Substitutions in a minibinder against a bacterial ParD-like family protein

The target, a ParD-like family protein: MATASIRLDESLVSQAKAVGSVESRSAAKQIEYWAKIGKAMAENPDLTYEFVQDALVAKAEEALGQTEEYKFG

The starting binder, 87 residues long: SEVKRIAEEVKNILIKYGASARFFRLLEEVVSKGPKNEEEQLIALISFLKARLIAFRIHAESLESEEGRQAYRELSERLRKAQEIAQ

Backbone model:
């Protein structure tokens, strides 16, 4: 609910607009997405980007209602 | 072992709140098909929990429901317990 404003490099904002349009996100949301990932990687040097990205895909699948019953063993 | 107990609790949390097959496969790699010694299993379990919690925070829509917030809290507690063992 709370938001803030900052000035960013115009080229970065343009890139975020382009990528965000493909992903159905505004430029601001795209930049937030990138920043959250970057922050996560910086705070967790023991994790690979591939592993984190795999978890992001998995969570996106859940958001689309793609949950399954899973039997261990 | 305490690592396997925490892993079982994590599995039950995923079942309780629903999770994609991908998350269950990732957890199975930690417990059943991954490292054979407990120290490596603990490191892998911590990594799994970190990644799942990161995914919750990045996909913030999942935290707009009480069910999602509760799942996050329960997984966070298991991460805390696992990290305490690692120290």
């Amino acid at each position: 609910m709370a938001t803030a404003s900052i000035r960013l490099d115009e080229s970065l904002v343009s890139q975020a607009k382009a990528v965000g349009s493909v992903e159905s996100r505004s430029a601001a949301k795209q930049i937030e997405y990138w920043a959250k990932i970057g922050k996560a990687m910086a705070e967790n040097p023991d994790l690979t980007y591939e592993f984190v990205q795999d978890a992001l895909v998995a969570k996106a699948e859940e958001a689309l209602g793609q949950t399954e019953e899973y039997k261990f063993g | 072992s305490e690592v396997k107990r925490i892993a079982e609790e994590v599995k039950n949390i995923l079942i309780k709140y629903g999770a994609s097959a991908r998350f269950f496969r990732l957890l199975e790699e930690v417990v059943s098909k991954g490292p054979k010694n407990e120290e490596e299993q603990l490191i892998a379990l911590i990594s799994f929990l970190k990644a799942r919690l990161i995914a919750f925070r990045i996909h913030a829509e999942s935290l707009e429901s009480e069910e999602g917030r509760q799942a996050y809290r329960e997984l966070s507690e298991r991460l805390r317990k696992a990290q305490e063992i690692a120290q």

The site has a helical core and an extended tail. On the target's helices, Tyr33, Ile37, Ala40, Phe51, Ala55, Leu56 and Ala58 form a largely nonpolar surface, bordered by Asp54, Lys59, Glu61 and Glu62. The target's C-terminal tail adds Glu68 and the aromatic rings of Tyr70 and Phe72. The binder lays its second and third helices against the core, while its first and second helices meet the tail.

Every structure and outcome here is computed, and none has been confirmed by experiment. Each candidate is made from the best design so far, the incumbent, and is compared with it.

The predicted interaction with the target benefits from Phe56→Met. In the binder's third helix, phenylalanine rests against target Lys59, and methionine does the same. Elsewhere, binder Lys50 gains a hydrogen bond to target Asn44, while binder Arg22 loses its packing against target Asp54. A flexible thioether may fit along the lysine's hydrocarbon stem more easily than a rigid ring, though the contacts do not settle the cause. This candidate becomes the incumbent.

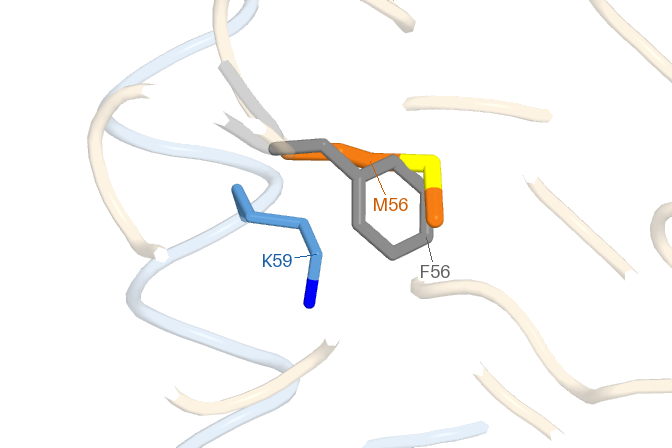
Binder Phe56→Met beside target Lys59, with the old side chain in gray, the new one in orange and the target residue in blue. Each close-up shows one of several predicted models, with close polar atoms joined by dashes; the text follows the consensus of the predictions, so the two can differ.

The bottom line on Ala21→Leu + Phe23→Ile is that predicted binding is unaffected. Both sit near the start of the binder's second helix. Leucine touches target Glu68 as alanine does, while isoleucine keeps target Ala55 and Ala58 but lacks the ring's reach to Lys59 and Glu62. Binder Ser20 trades its hydrogen bond to the backbone of target Ala58 for one to Glu61, and binder Arg22 settles against target Val57 and Glu61. These gains and losses may cancel, and neither substitution is kept.

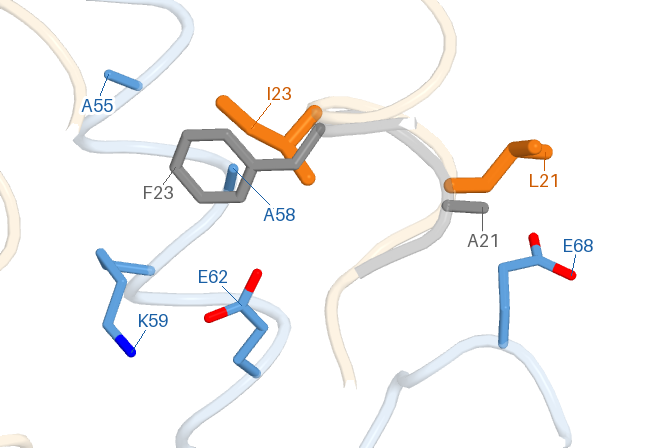
Binder Ala21→Leu + Phe23→Ile, with target Ala55, Ala58, Lys59, Glu62 and Glu68.

Let's talk about His59→Leu. It makes little difference to modelled binding. From the loop after the binder's third helix, histidine lies against target Leu56 and Lys59 and hydrogen-bonds to the Leu56 backbone. Leucine cannot make that bond, but it keeps both neighbours and adds target Ala60. Nonpolar contact seems able to stand in for the hydrogen bond here. The incumbent retains His59.

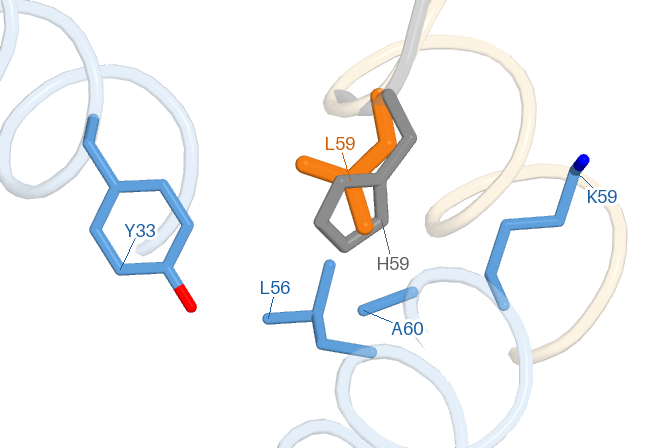
Binder His59→Leu among target Tyr33, Leu56, Lys59 and Ala60.

With Leu26→Met, predicted affinity is improved. From the binder's second helix, leucine only grazes target Phe51 and Asp54, whereas methionine sits firmly against both and also reaches target Ala55. The longer, unbranched side chain probably fills space that leucine leaves open, without bringing a charge to this partly nonpolar patch. Met26 joins Met56 in the incumbent.

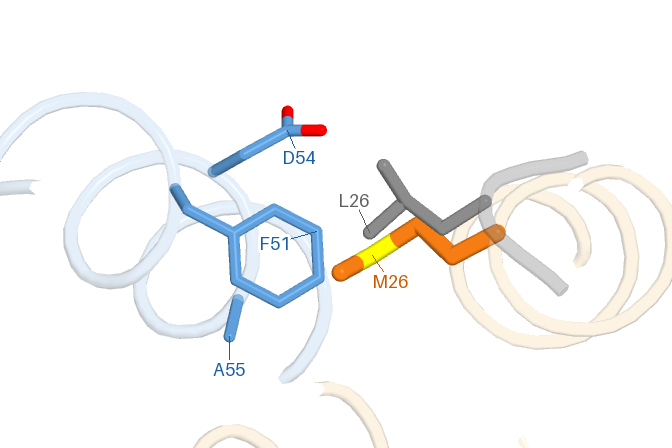
Binder Leu26→Met, with target Phe51, Asp54 and Ala55.

Phe23→Tyr + Ser47→Ala appears detrimental to predicted binding. Tyrosine keeps the ring's contacts with target Ala55, Ala58, Lys59 and Glu62, and adds a hydrogen bond to the Ala55 backbone. In the binder's third helix, Ser47 skims target Asp46, Leu47 and Phe51, and alanine makes closer contact with Phe51. Those changes look harmless, but binder Arg52 now lies near the like charge of target Lys59. That repulsion, or the cost of burying a hydroxyl, could be responsible, and the blame cannot be assigned to either substitution. Both are dropped.

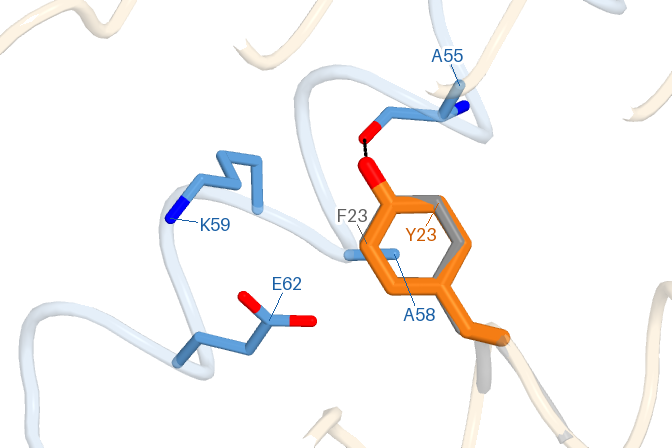
Binder Phe23→Tyr, with target Ala55, Ala58, Lys59 and Glu62.

If Val30→Ser + Ser32→Leu is engineered into this binder, the target is expected to find it a tighter partner. Neither original residue, both in the binder's second helix, has a steady contact with the target. Ser30 now just brushes target Phe51, and Leu32 lies against target Phe72. Binder Arg25 and Glu28 also come to rest on target Tyr70, and Glu28 gains a hydrogen bond to the backbone of target Gly73, although a backbone hydrogen bond between binder Ala19 and target Glu68 is lost. A nonpolar partner for Phe72 plausibly helps seat the tail, but neither substitution is tested alone. Both pass into the incumbent.

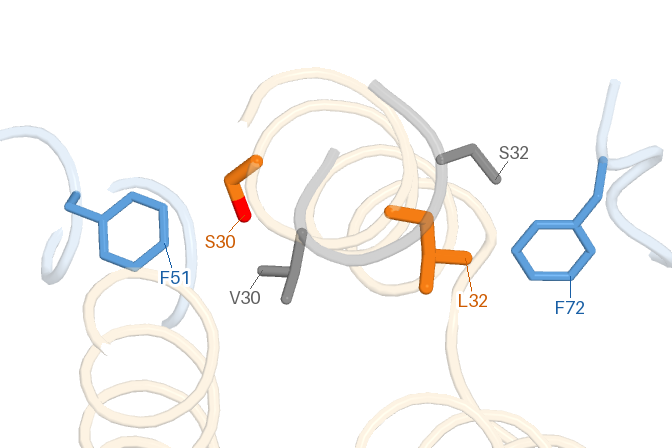
Binder Val30→Ser + Ser32→Leu, with target Phe51 and Phe72.

The computed interaction between target and binder is essentially unaffected by Lys11→Ala. This position in the binder's first helix touches target Phe72 with either side chain, which suggests that the lysine's length and charge contribute little. Binder Arg25 slips off target Tyr70 at no evident cost. The incumbent stays as it is.

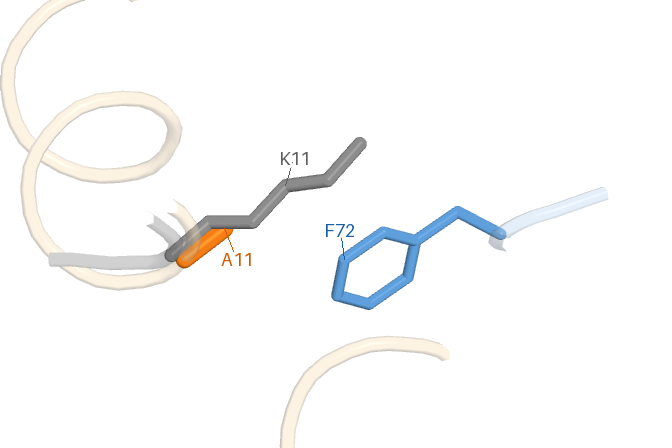
Binder Lys11→Ala beside target Phe72.

For His59→Asp, the bottom line is poorer predicted binding. In the incumbent, histidine touches target Tyr33, Leu56, Lys59 and Ala60 and bonds to the Leu56 backbone. Aspartate keeps only Lys59, and binder Arg52 again comes close to that lysine's positive charge. Since leucine is tolerated without the hydrogen bond, the likelier problem is lost packing, along with a short, charged side chain facing a mostly nonpolar patch. His59 stays.

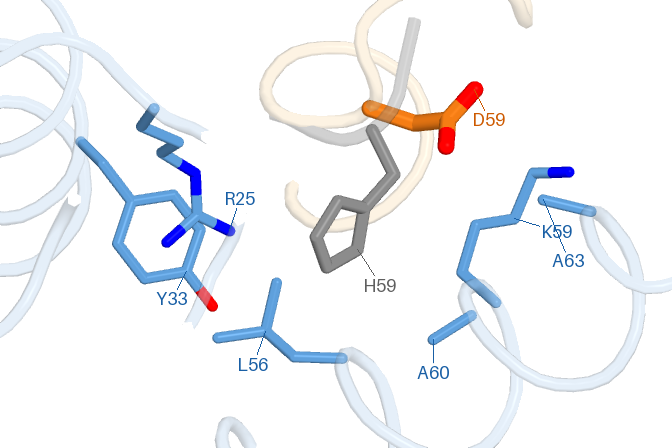
Binder His59→Asp, with target residues including Tyr33, Leu56, Lys59 and Ala60.

Let's turn to Ser20→Glu. It hurts predicted binding severely. In the loop leading into the binder's second helix, serine hydrogen-bonds to the backbone of target Ala58, while its own backbone bonds to target Glu62. Glutamate keeps the Glu62 bond but loses the one to Ala58, and it presses against target Glu61 and Glu62 with its charge close to Glu61 and Glu68. Binder Arg22 also loses touch with target Val57. Repulsion within this acidic cluster probably accounts for the size of the loss, and the candidate is discarded.

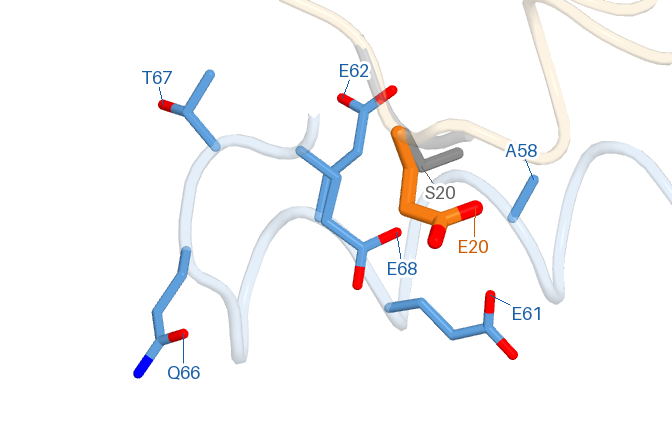
Binder Ser20→Glu, with target Ala58, Glu61, Glu62, Gln66, Thr67 and Glu68.

With Ser20→Asn, predicted affinity is compromised. Asparagine preserves the hydrogen bonds to target Ala58 and Glu62 and adds one to Glu61, and binder Ala21 gains contact with target Glu68. However, binder Arg22 comes away from target Val57, and binder Met26 from target Asp54. The larger side chain may nudge the second helix out of its seat, a cost that an extra hydrogen bond need not repay. The incumbent keeps serine.

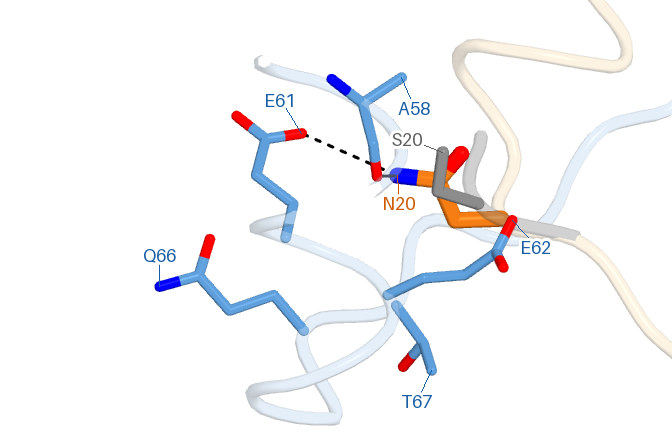
Binder Ser20→Asn, with target Ala58, Glu61, Glu62, Gln66 and Thr67.

Phe23→Met + Glu28→Asp appears to weaken modelled binding. Methionine holds target Ala55 and Ala58 but gives up Lys59 and Glu62. Further along the binder's second helix, aspartate keeps target Tyr70 and Phe72 but loses the hydrogen bond to the Gly73 backbone. Binder Phe48 gains contact with target Phe51, while binder Ala55 and His59 lose their packing against target Lys59 and Leu56 respectively, and binder Arg52 sits near the like charge of Lys59. This pair alone cannot tell us which substitution matters, and neither is carried forward.

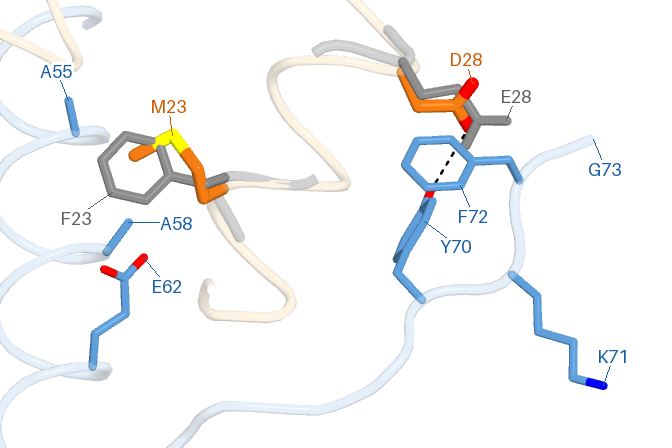
Binder Phe23→Met + Glu28→Asp, with target Ala55, Ala58, Glu62 and Tyr70 through Gly73.

If Glu28→Asp is introduced by itself, the target is predicted to find the binder a looser partner. Aspartate still hydrogen-bonds to target Tyr70 and lies against Tyr70 and Phe72. The only contact lost is the bond to the backbone of target Gly73, so glutamate's extra methylene seems to supply the reach to the end of the tail. This could also explain the preceding result, leaving the effect of Met23 unresolved. Glu28 remains.

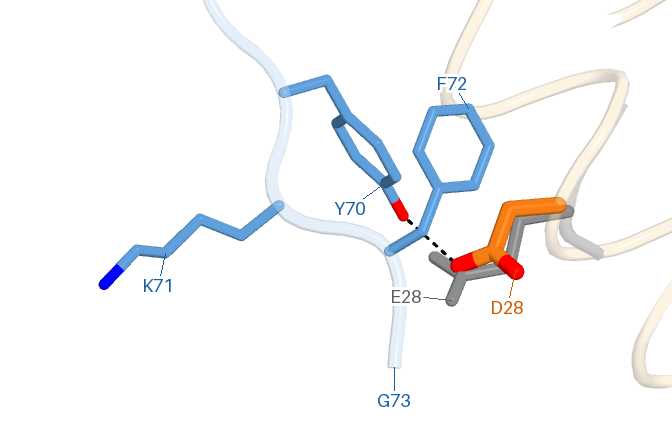
Binder Glu28→Asp, with target Tyr70, Lys71, Phe72 and Gly73.

The modelled interaction with the target is about the same for the Arg25→Lys variant. Either side chain extends from the binder's second helix to lie on target Tyr70, as long, positively charged residues often do with aromatic rings. Binder Arg22 loses its salt bridge to target Asp54 without a clear penalty. The incumbent is unchanged.

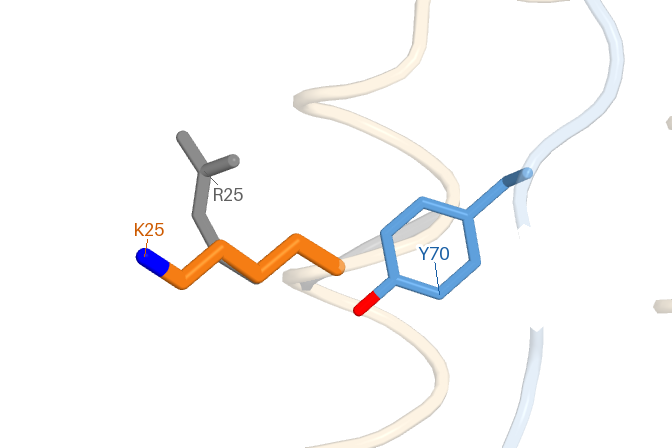
Binder Arg25→Lys beside target Tyr70.

The bottom line on Lys11→Leu + Leu27→Phe is no real change in predicted binding. Binder position 11 switches from target Phe72 to Tyr70, while position 27, in the second helix, has no steady target contact with either side chain. Binder Ile15 gains contact with target Tyr70, and binder Ala19 and Ala21 engage target Glu68. In exchange, binder Arg25 leaves Tyr70, and binder Glu28 and Lys33 lose their hydrogen bonds to target Gly73. The grip seems to shift along the tail with no net gain, and the pair is not adopted.

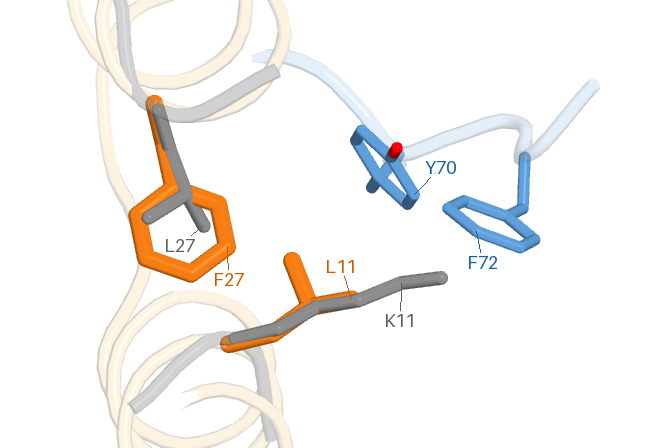
Binder Lys11→Leu + Leu27→Phe, with target Tyr70 and Phe72.

Let's consider Ala19→His. It is predicted to hurt binding. In the loop before the binder's second helix, alanine makes only glancing contact with target Glu62 and Thr67. Histidine lies against Glu62 and hydrogen-bonds to it, so the contacts do not explain the loss. The incumbent keeps Ala19.

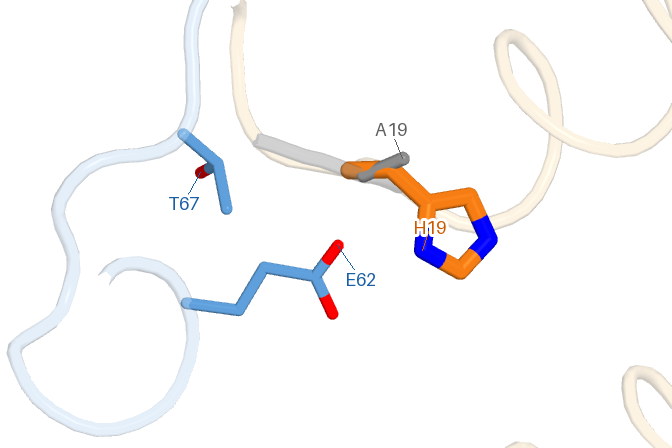
Binder Ala19→His, with target Glu62 and Thr67.

With Ser20→Thr, computed affinity is reduced. Threonine keeps the backbone hydrogen bond to target Glu62 and leans on Glu61 and Glu62, but despite its hydroxyl it does not bond to the backbone of target Ala58. Its extra methyl group may turn the hydroxyl away. Taken with glutamate and asparagine, this suggests that the position has little room for anything larger than serine, which is retained.

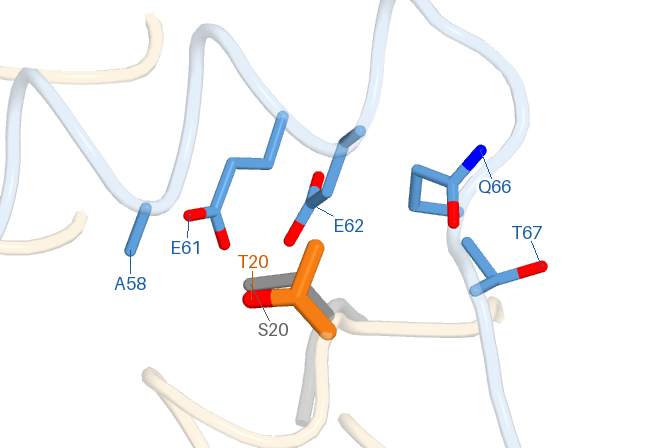
Binder Ser20→Thr, with target Ala58, Glu61, Glu62, Gln66 and Thr67.

The best design overall carries Leu26→Met + Val30→Ser + Ser32→Leu + Phe56→Met. Its predicted binding is far better than that of the starting binder, and its interface is modelled with confidence.

Its sequence: SEVKRIAEEVKNILIKYGASARFFRMLEESVLKGPKNEEEQLIALISFLKARLIAMRIHAESLESEEGRQAYRELSERLRKAQEIAQ

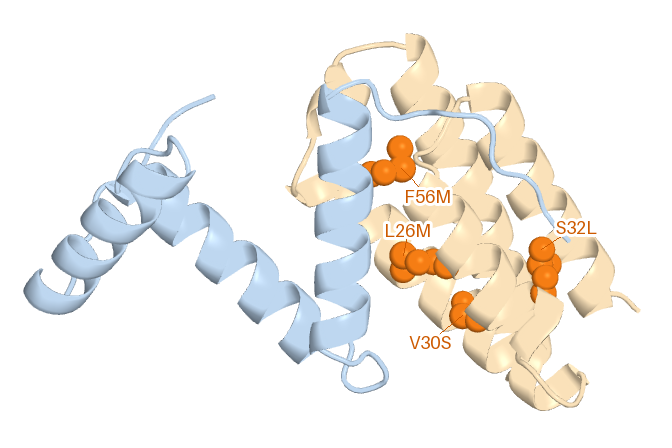
The final complex, with the target in pale blue, the binder in pale orange and the side chains that differ from the start as orange spheres.

Against this target, the predictions favor nonpolar side chains that reach the helical core. That means methionine at binder position 26, over target Phe51, Asp54 and Ala55, and methionine rather than phenylalanine at position 56, against target Lys59. Binder position 59 does well with histidine or leucine covering target Leu56. No candidate that replaces binder Phe23 does better, though it is only ever changed alongside another residue. Binder Ala51, Ile54, Ala55 and Ile58 complete the nonpolar face, and Arg22, Lys50 and Arg52 form salt bridges to the target's acidic residues, but none of these is tested by substitution.

Around that core, the predictions favor a small serine at binder position 20 and a glutamate at 28, long enough to reach target Gly73. They also favor binder Leu32 against target Phe72, a benefit seen only together with Ser30. Binder positions 11, 25 and 27 tolerate the changes tried. The choices to avoid are aspartate at 28 or 59, histidine at 19, and larger side chains at 20, above all an acidic one beside the target's glutamates. An added hydrogen bond is not enough to recommend a substitution here, since several candidates gain one and are still predicted to bind less well.